Designing a nanobody against a bacterial DUF465 domain-containing protein

The surface this nanobody covers on a bacterial DUF465 domain-containing protein is mostly helical, with leucines lying among charged and polar side chains. All structures and binding outcomes here come from evaluating computer-built complexes, not from measurement.

Target sequence: MLGETHDILHEFPDLEGTIRKLRQEDTEFAGLMEKHDSLDDEIRNLEELNQPIDDLKMEELKKTRALLKDQIYQYLRDNK

Starting nanobody: EVQLVESGGGLVQPGGSLRLSCAASGFTSIILSIAWFRQAPGKEREFVAESSFTGRITYGASVVGRFTMSRDDSKNTVYLQMNSLRAEDTAVYYCAADLPTVSGSRYDYWGQGTLVTVSS

Co-folded model of the target and the binder:
Amino acid sequence: MLGETHDILHEFPDLEGTIRKLRQEDTEFAGLMEKHDSLDDEIRNLEELNQPIDDLKMEELKKTRALLKDQIYQYLRDNK
Amino acid sequence: EVQLVESGGGLVQPGGSLRLSCAASGFTSIILSIAWFRQAPGKEREFVAESSFTGRITYGASVVGRFTMSRDDSKNTVYLQMNSLRAEDTAVYYCAADLPTVSGSRYDYWGQGTLVTVSS
């Protein structure tokens, strides 16, 4: 599993089966996971490397990450 | 409006080289990544290469070691340098952009493609 999957599984460990099923069977869910994981990796890279980025743009990325996480949770709840 | 325009395709002999360009314009948000895909006649679309916002580059297994992706931020352009070309590389090559949206698939923005033909 990728490291980003650990963050979601840590918070909702009883959803591992649902996450695994949906990633294999539902292209929209897999896409949401890929978007979240890619964005999260980019944010972490920017923070770790202290690369210059406008504060408003960083805030935009972080808000988008939170909204993607909410959509993933809603998907998981609707498909338990 | 986001617009992606590929160029640089053409006819090349096996073992030859070709450089593709993808010019991006009309962005009002950060581009999370830009990727190259290709589709050969009768086959499914295949991932070729991707450059993330922070500059990380990932290659598909079939092209690693032969293709090099780069970008020029001053021109909002990404490049795909294709070396050691083979007949199997014949395809329409597409540029695609991933924006930080809250819904949809990962690559919602696509160019029209540029044809690469590798033939004697």
């Amino acid at each position: 599993m990728l490291g980003e999957t650990h963050d979601i599984l840590h918070e909702f460990p009883d959803l591992e089966g649902t996450i695994r099923k949906l990633r294999q069977e539902d292209t929209e869910f897999a896409g949401l996971m890929e978007k979240h994981d890619s964005l999260d990796d980019e944010i972490r890279n920017l923070e770790e490397l202290n690369q210059p980025i406008d504060d408003l743009k960083m805030e935009e990325l972080k808000k988008t990450r939170a909204l993607l996480k909410d959509q993933i949770y809603q998907y998981l709840r609707d498909n338990k | 409006e986001v617009q992606l325009v590929e160029s640089g395709g053409g006819l090349v002999q096996p073992g030859g080289s070709l450089r593709l360009s993808c010019a991006a314009s009309g962005f009002t948000s950060i581009i999370l990544s830009i990727a190259w895909f290709r589709q050969a006649p009768g086959k499914e679309r295949e991932f070729v290469a991707e450059s993330s916002f922070t500059g990380r580059i990932t290659y598909g297994a079939s092209v690693v070691g032969r293709f090099t992706m780069s970008r020029d931020d001053s021109k909002n352009t990404v490049y795909l340098q294709m070396n050691s070309l083979r007949a199997e590389d014949t395809a329409v090559y597409y540029c695609a952009a991933d924006l930080p949206t809250v819904s949809g698939s990962r690559y919602d923005y696509w160019g029209q493609g540029t044809l690469v033909t590798v033939s004697s």

Residues are numbered sequentially along each chain, not by an antibody scheme. Every substitution is in the binder and is made on the running best, initially the starting nanobody.

1. Arg106 in CDR3 hydrogen-bonds to target Ser38. What does Arg106→Ile do? Prediction: The candidate is less likely to bind, by the model, and cannot be placed reliably. Isoleucine's side chain cannot form that bond, which may explain the loss.

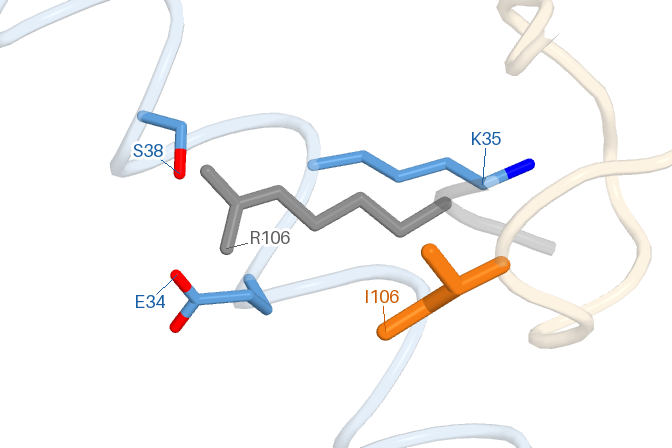
Arg106→Ile near target Glu34, Lys35 and Ser38, with the old side chain gray, the new one orange and target residues blue. Throughout, dashed lines are the polar contacts of just the one model drawn; only those that persist from model to model count as bonds in the text.

2. Leu99 in CDR3 makes a backbone hydrogen bond to target Lys35. How does Leu99→Val fare? Prediction: The model finds binding more likely, and this becomes the running best. The bond persists, and binder Val102 gains contact with target Leu68. The shorter, branched side chain may help seat the loop.

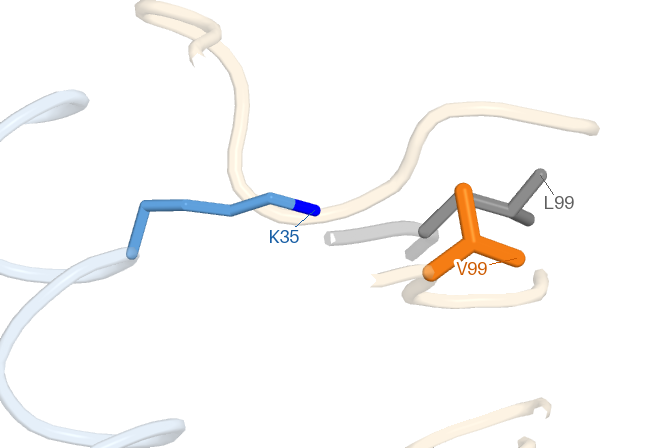
Leu99→Val beside target Lys35.

3. Ser103 in CDR3 grazes target Gly31, Leu32, Lys35 and Leu68. What follows from Ser103→Trp? Prediction: Binding is far less likely in the model, which finds no dependable arrangement. The large indole probably lacks room so close to the helices.

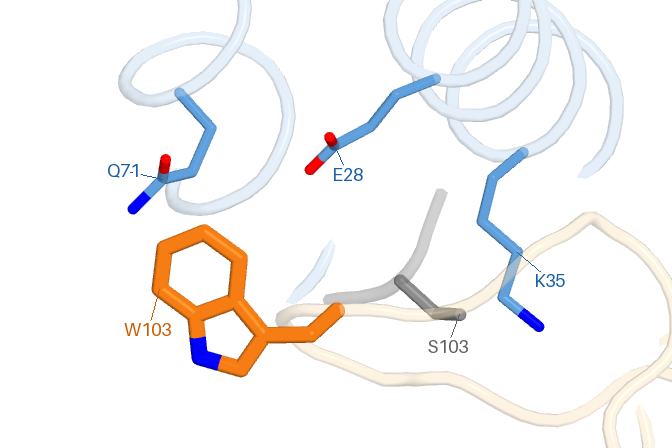
Ser103→Trp, overlaid on the earlier pose, with target Glu28, Lys35 and Gln71.

4. Arg56 in CDR2 forms a salt bridge with target Asp41, while Asp98 in CDR3 forms one with target Lys35 and hydrogen-bonds to target Ser38. What about Arg56→Trp with Asp98→Glu? Prediction: By the model, this pair is far less likely to bind, and its contacts are uncertain. Tryptophan removes a charge and glutamate moves one outward, so either could be responsible.

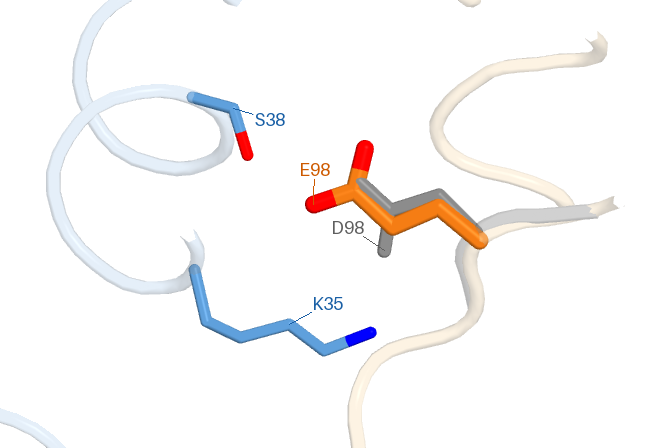
Asp98→Glu, overlaid on the earlier pose, with target Lys35 and Ser38.

5. Ser52 in CDR2 hydrogen-bonds to target Glu42, and Val102 in CDR3 rests against target Leu67, Leu68 and Gln71. How do Ser52→Lys and Val102→Gln perform together? Prediction: They make binding less likely, by the model, with no trustworthy placement. Lysine may be too long for serine's site, or glutamine too polar for the leucines.

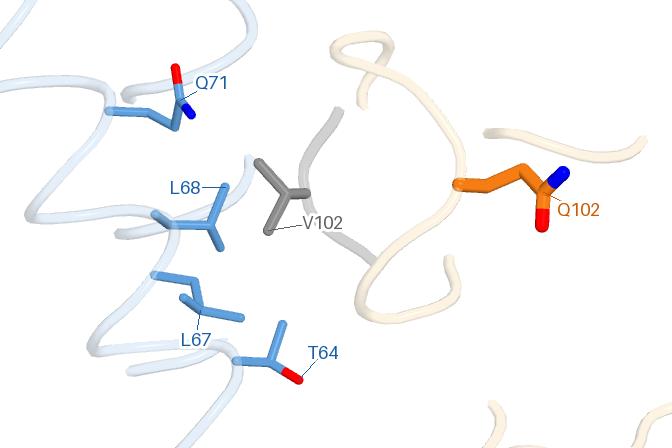
Val102→Gln, overlaid on the earlier pose, with target Thr64, Leu67, Leu68 and Gln71.

6. Thr54 in CDR2 has backbone and side-chain hydrogen bonds to target Glu42 and lies against target Glu42, Asn45 and Leu46. Binder Asp98 still engages target Lys35 and Ser38. What comes of Thr54→Val with Asp98→Gln? Prediction: The model rates this candidate less likely to bind and leaves its geometry unsettled. Losing the hydroxyl, the charge or both could account for that.

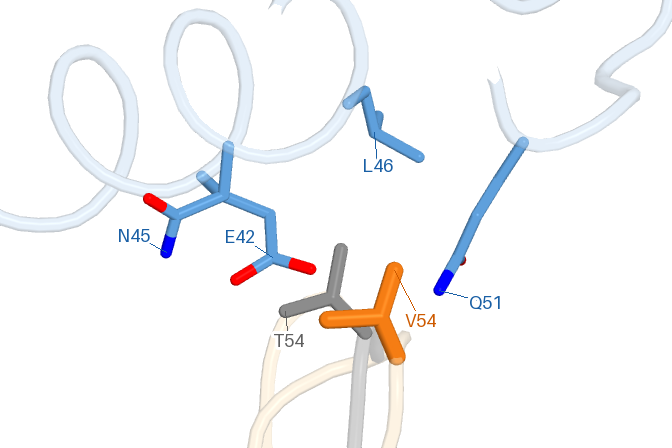
Thr54→Val, overlaid on the earlier pose, with target Glu42, Asn45 and Leu46.

7. Binder Ser52 bonds to target Glu42, and Pro100 in CDR3 sits against target Leu61 and Thr64. What happens with Ser52→His and Pro100→Val? Prediction: Modelled binding becomes far less likely, and no clear complex emerges. Histidine may crowd the glutamate, or CDR3 may need proline's rigidity.

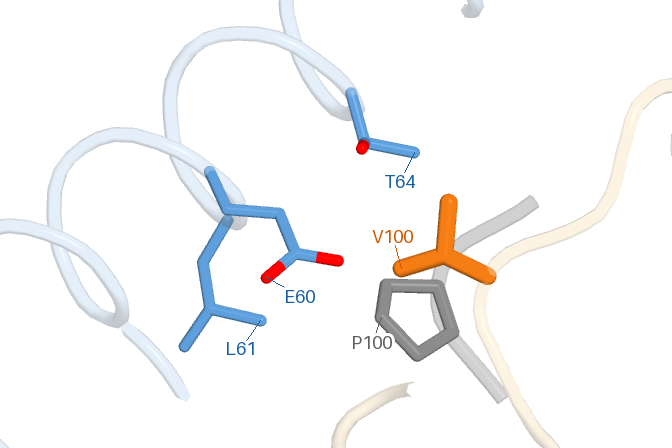
Pro100→Val, overlaid on the earlier pose, with target Glu60, Leu61 and Thr64.

8. Phe53 in CDR2 contacts target Glu42 and Leu46, with a backbone hydrogen bond to the former. Gly104 in CDR3 skims target Thr27, Glu28, Gly31 and Leu32. What do Phe53→Leu and Gly104→His do? Prediction: This candidate is more likely to bind, by the model, and both substitutions carry forward. Leu53 retains the contact with target Leu46, while His104 hydrogen-bonds to the backbone of target Glu28 and meets target Leu32 and Tyr75. Binder Ile30, Leu32 and Thr54 gain contacts with target Ile53, Leu61 and Leu49, respectively, although Thr54 loses its side-chain bond and packing with target Glu42. Broader nonpolar contact may outweigh that loss, but neither substitution can be credited alone.

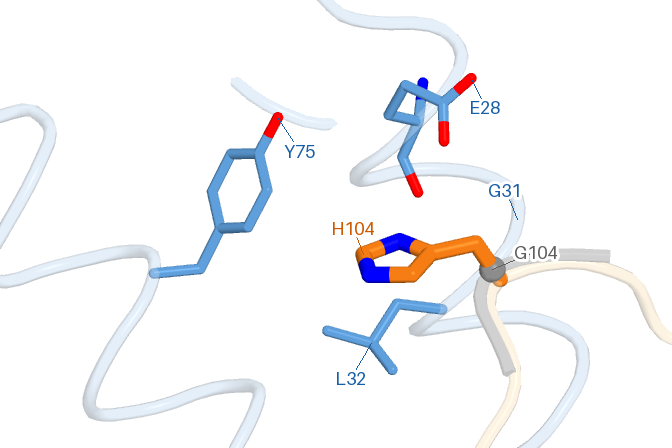
Gly104→His among target Glu28, Gly31, Leu32 and Tyr75.

9. Binder His104 holds those contacts, and binder Arg106 now lies along target Glu34 and Ser38, with a backbone hydrogen bond to target Lys35. How does His104→Gly with Arg106→Ser compare? Prediction: The model judges binding far less likely and offers no firm placement. Shrinking both side chains probably strips CDR3 of useful contact surface.

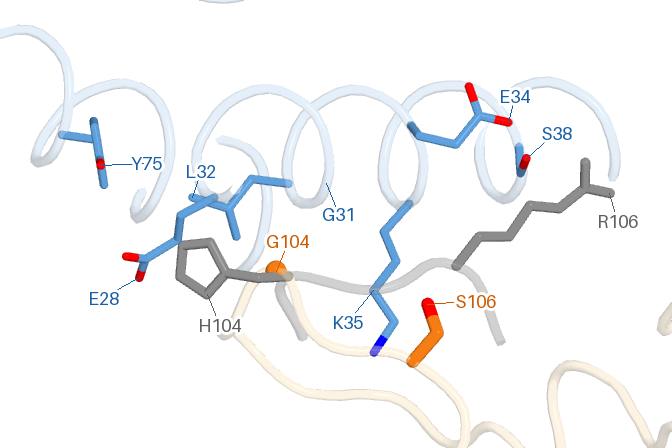
His104→Gly and Arg106→Ser with target Glu28, Leu32, Glu34, Lys35, Ser38 and Tyr75.

10. Binder Leu53 touches target Leu46, and binder Arg106 spans target Glu34, Lys35 and Ser38. What results from Leu53→Val with Arg106→Lys? Prediction: Binding is less likely, by the model. The nanobody shifts, bringing Val53 against target Leu61 and leaving Lys106 only brushing arginine's former partners. Binder Ile30 trades target Ile53 for target Glu60 and Thr64. Preserving nonpolar character and charge is apparently not enough when shapes change.

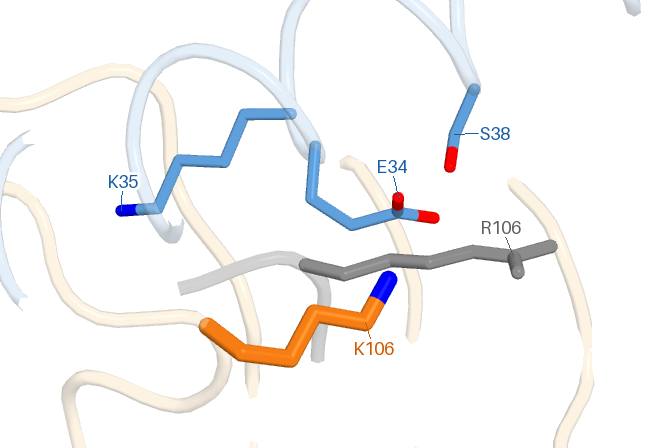
Arg106→Lys near target Glu34, Lys35 and Ser38.

11. Binder Thr54 now nestles against target Asn45, Leu46 and Leu49. What is the effect of Thr54→Ser? Prediction: The candidate comes out more likely to bind in the model and becomes the running best. Ser54 makes backbone and side-chain hydrogen bonds to target Glu42 while still touching target Asn45 and Leu46. Binder Ser52 and the Leu53 backbone also gain bonds to that glutamate, as binder Arg106 does to target Ser38. Dropping the methyl while keeping the hydroxyl plausibly lets CDR2 close around the carboxylate.

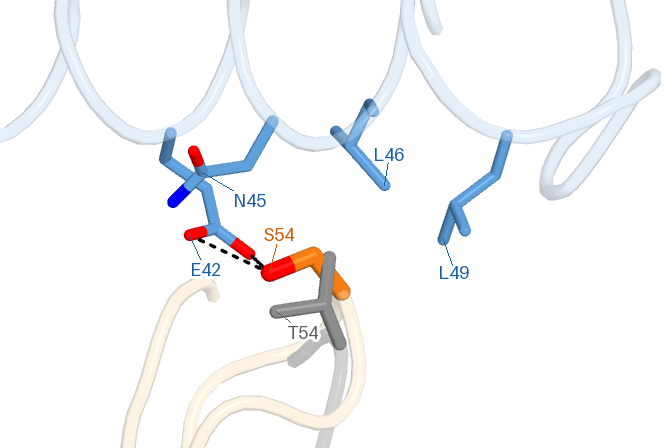
Thr54→Ser with target Glu42, Asn45, Leu46 and Leu49.

12. Binder Leu53 touches target Leu46 and bonds through its backbone to target Glu42. How does Leu53→Arg fare? Prediction: By the model, it is less likely to bind. The backbone bond survives, but the Leu46 contact goes, as does binder Arg56's hydrogen bond to target Asn45, and other packing rearranges. A charged side chain seems a poor partner for the target leucine.

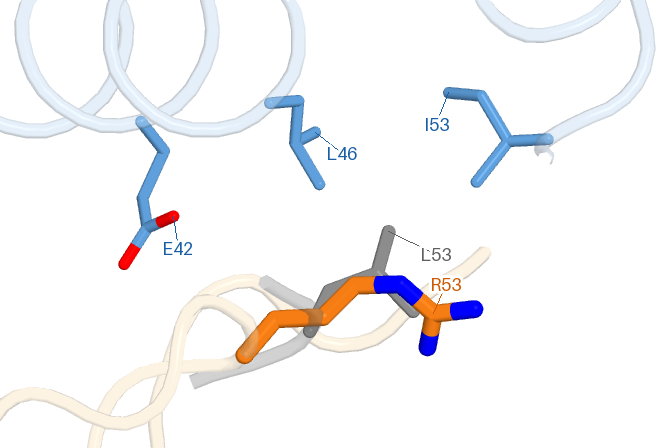
Leu53→Arg near target Glu42, Leu46 and Ile53.

13. Ser105 in CDR3 has only glancing contact with target Gly31 and Lys35. What does Ser105→Thr do? Prediction: The modelled chance of binding is about the same, so serine stays. Threonine is similarly peripheral, and its extra methyl apparently finds nothing to grip.

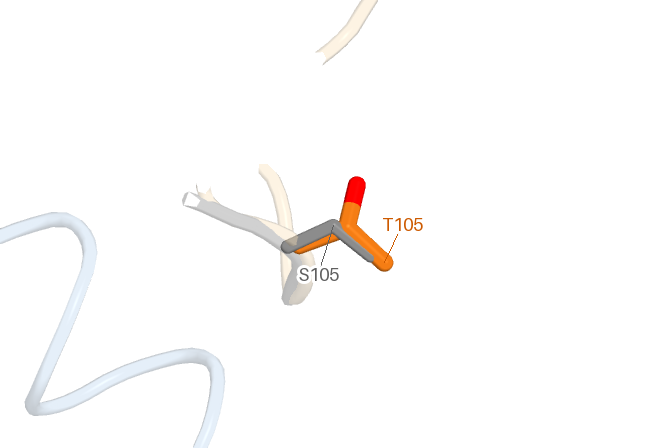
Ser105→Thr, with no target residue close enough to draw.

14. Binder His104 contacts target Glu28, Leu32 and Tyr75 and bonds to the Glu28 backbone. What about His104→Arg? Prediction: The model finds this about as likely to bind, and histidine is retained. Arginine keeps the contacts with target Leu32 and Tyr75 but loses Glu28, while binder Val102 parts from target Leu68. Covering the leucine and tyrosine may matter more than the hydrogen bond.

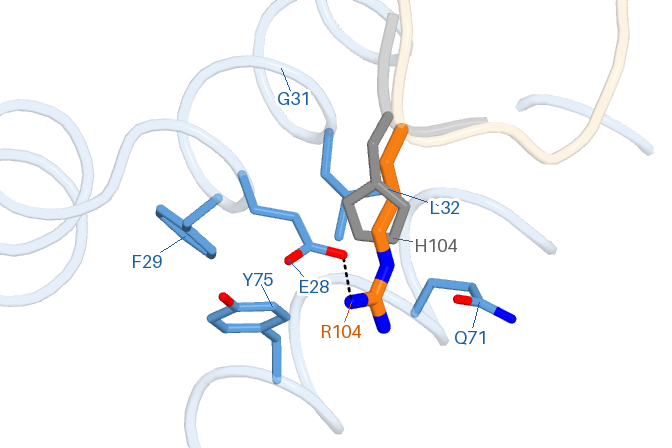
His104→Arg with target Glu28, Leu32, Gln71 and Tyr75.

15. Thr101 in CDR3 lightly brushes target Lys35, Thr64 and Leu68. How does Thr101→Ser compare? Prediction: The computed likelihood of binding hardly moves, and the running best stands. Serine makes the same faint contacts, suggesting that the methyl contributes little.

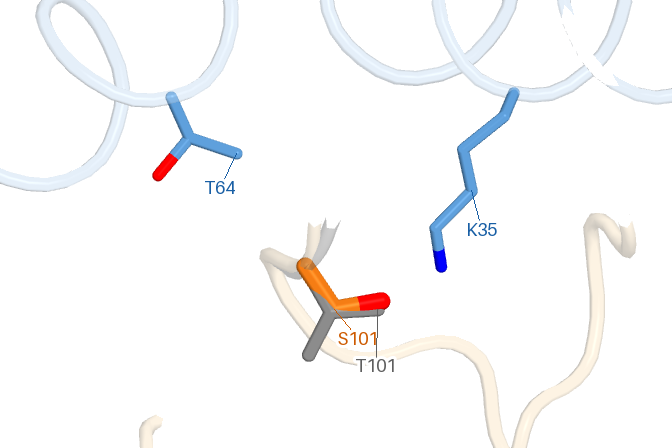
Thr101→Ser near target Lys35 and Thr64.

16. Given those same light contacts, what does Thr101→Pro do? Prediction: This candidate is far less likely to bind, by the model, and has no reliable orientation. Since serine is tolerated, the likely cause lies in the backbone, where proline restricts rotation and removes an amide hydrogen.

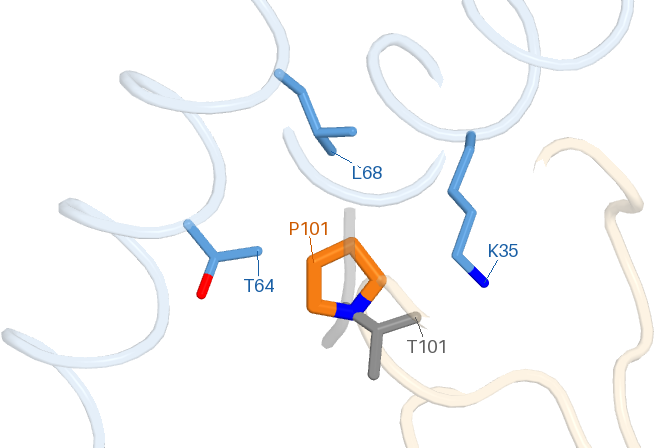
Thr101→Pro near target Lys35, Thr64 and Leu68.

17. Binder Leu53 still has its contact with target Leu46 and its backbone bond to target Glu42. What follows from Leu53→Lys? Prediction: The model makes binding far less likely. Lysine forms a salt bridge with target Glu42, but both original interactions disappear, along with binder Ser52's bond to that glutamate. One charge pair apparently cannot repay the lost packing and hydrogen bonds.

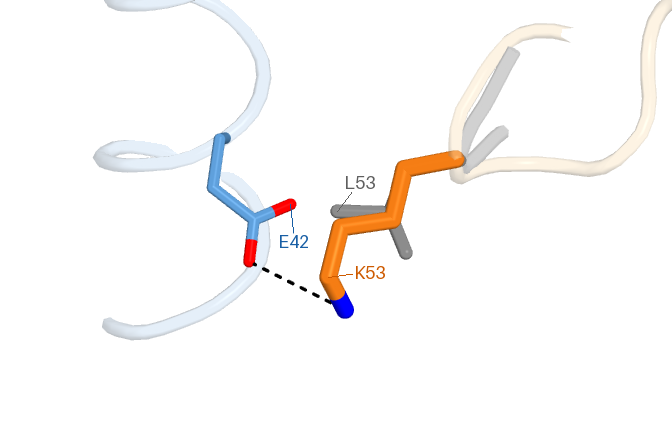
Leu53→Lys beside target Glu42, with the old binder overlaid on the new pose.

18. Asp108 in CDR3 forms a salt bridge with target Lys35. What happens with Asp108→Ser? Prediction: Binding is about equally likely, by the model, and aspartate stays. Serine has no lasting target contact, and binder Arg56 loses its bond to target Asn45. The bridge may be dispensable because binder Asp98 also pairs with that lysine.

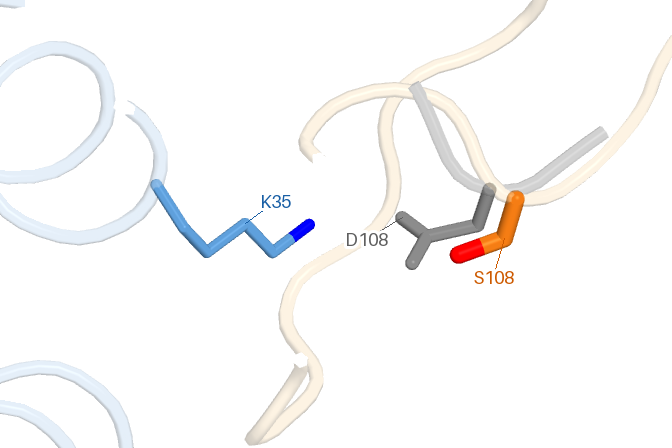
Asp108→Ser beside target Lys35.

The overall best is candidate 11, which carries Phe53→Leu, Thr54→Ser, Leu99→Val and Gly104→His. By the model, it is far more likely to bind than the starting nanobody, and its interface is predicted with confidence.

Final nanobody: EVQLVESGGGLVQPGGSLRLSCAASGFTSIILSIAWFRQAPGKEREFVAESSLSGRITYGASVVGRFTMSRDDSKNTVYLQMNSLRAEDTAVYYCAADVPTVSHSRYDYWGQGTLVTVSS

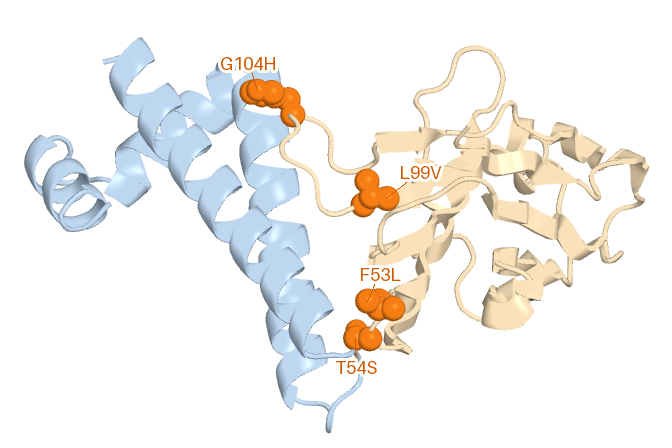
The whole final complex, with the target pale blue, the binder pale orange and the side chains that differ from the start as orange spheres.

The predictions favor a CDR2 that surrounds target Glu42 with hydrogen bonds, using small hydroxyl side chains at binder positions 52 and 54 and, between them, a leucine against target Leu46. In CDR3 they favor valine at 99, a side chain at 104 that reaches target Leu32 and Tyr75 (histidine or arginine), and arginine at 106 beside target Ser38. The favored interface also keeps binder Asp98 paired with target Lys35, and binder Pro100 and Val102 against target leucines, though these three are changed only alongside other substitutions. The predictions tolerate modest changes at binder positions 101, 105 and 108, but argue against positive charge at 53, proline at 101, great bulk at 103 and isoleucine at 106.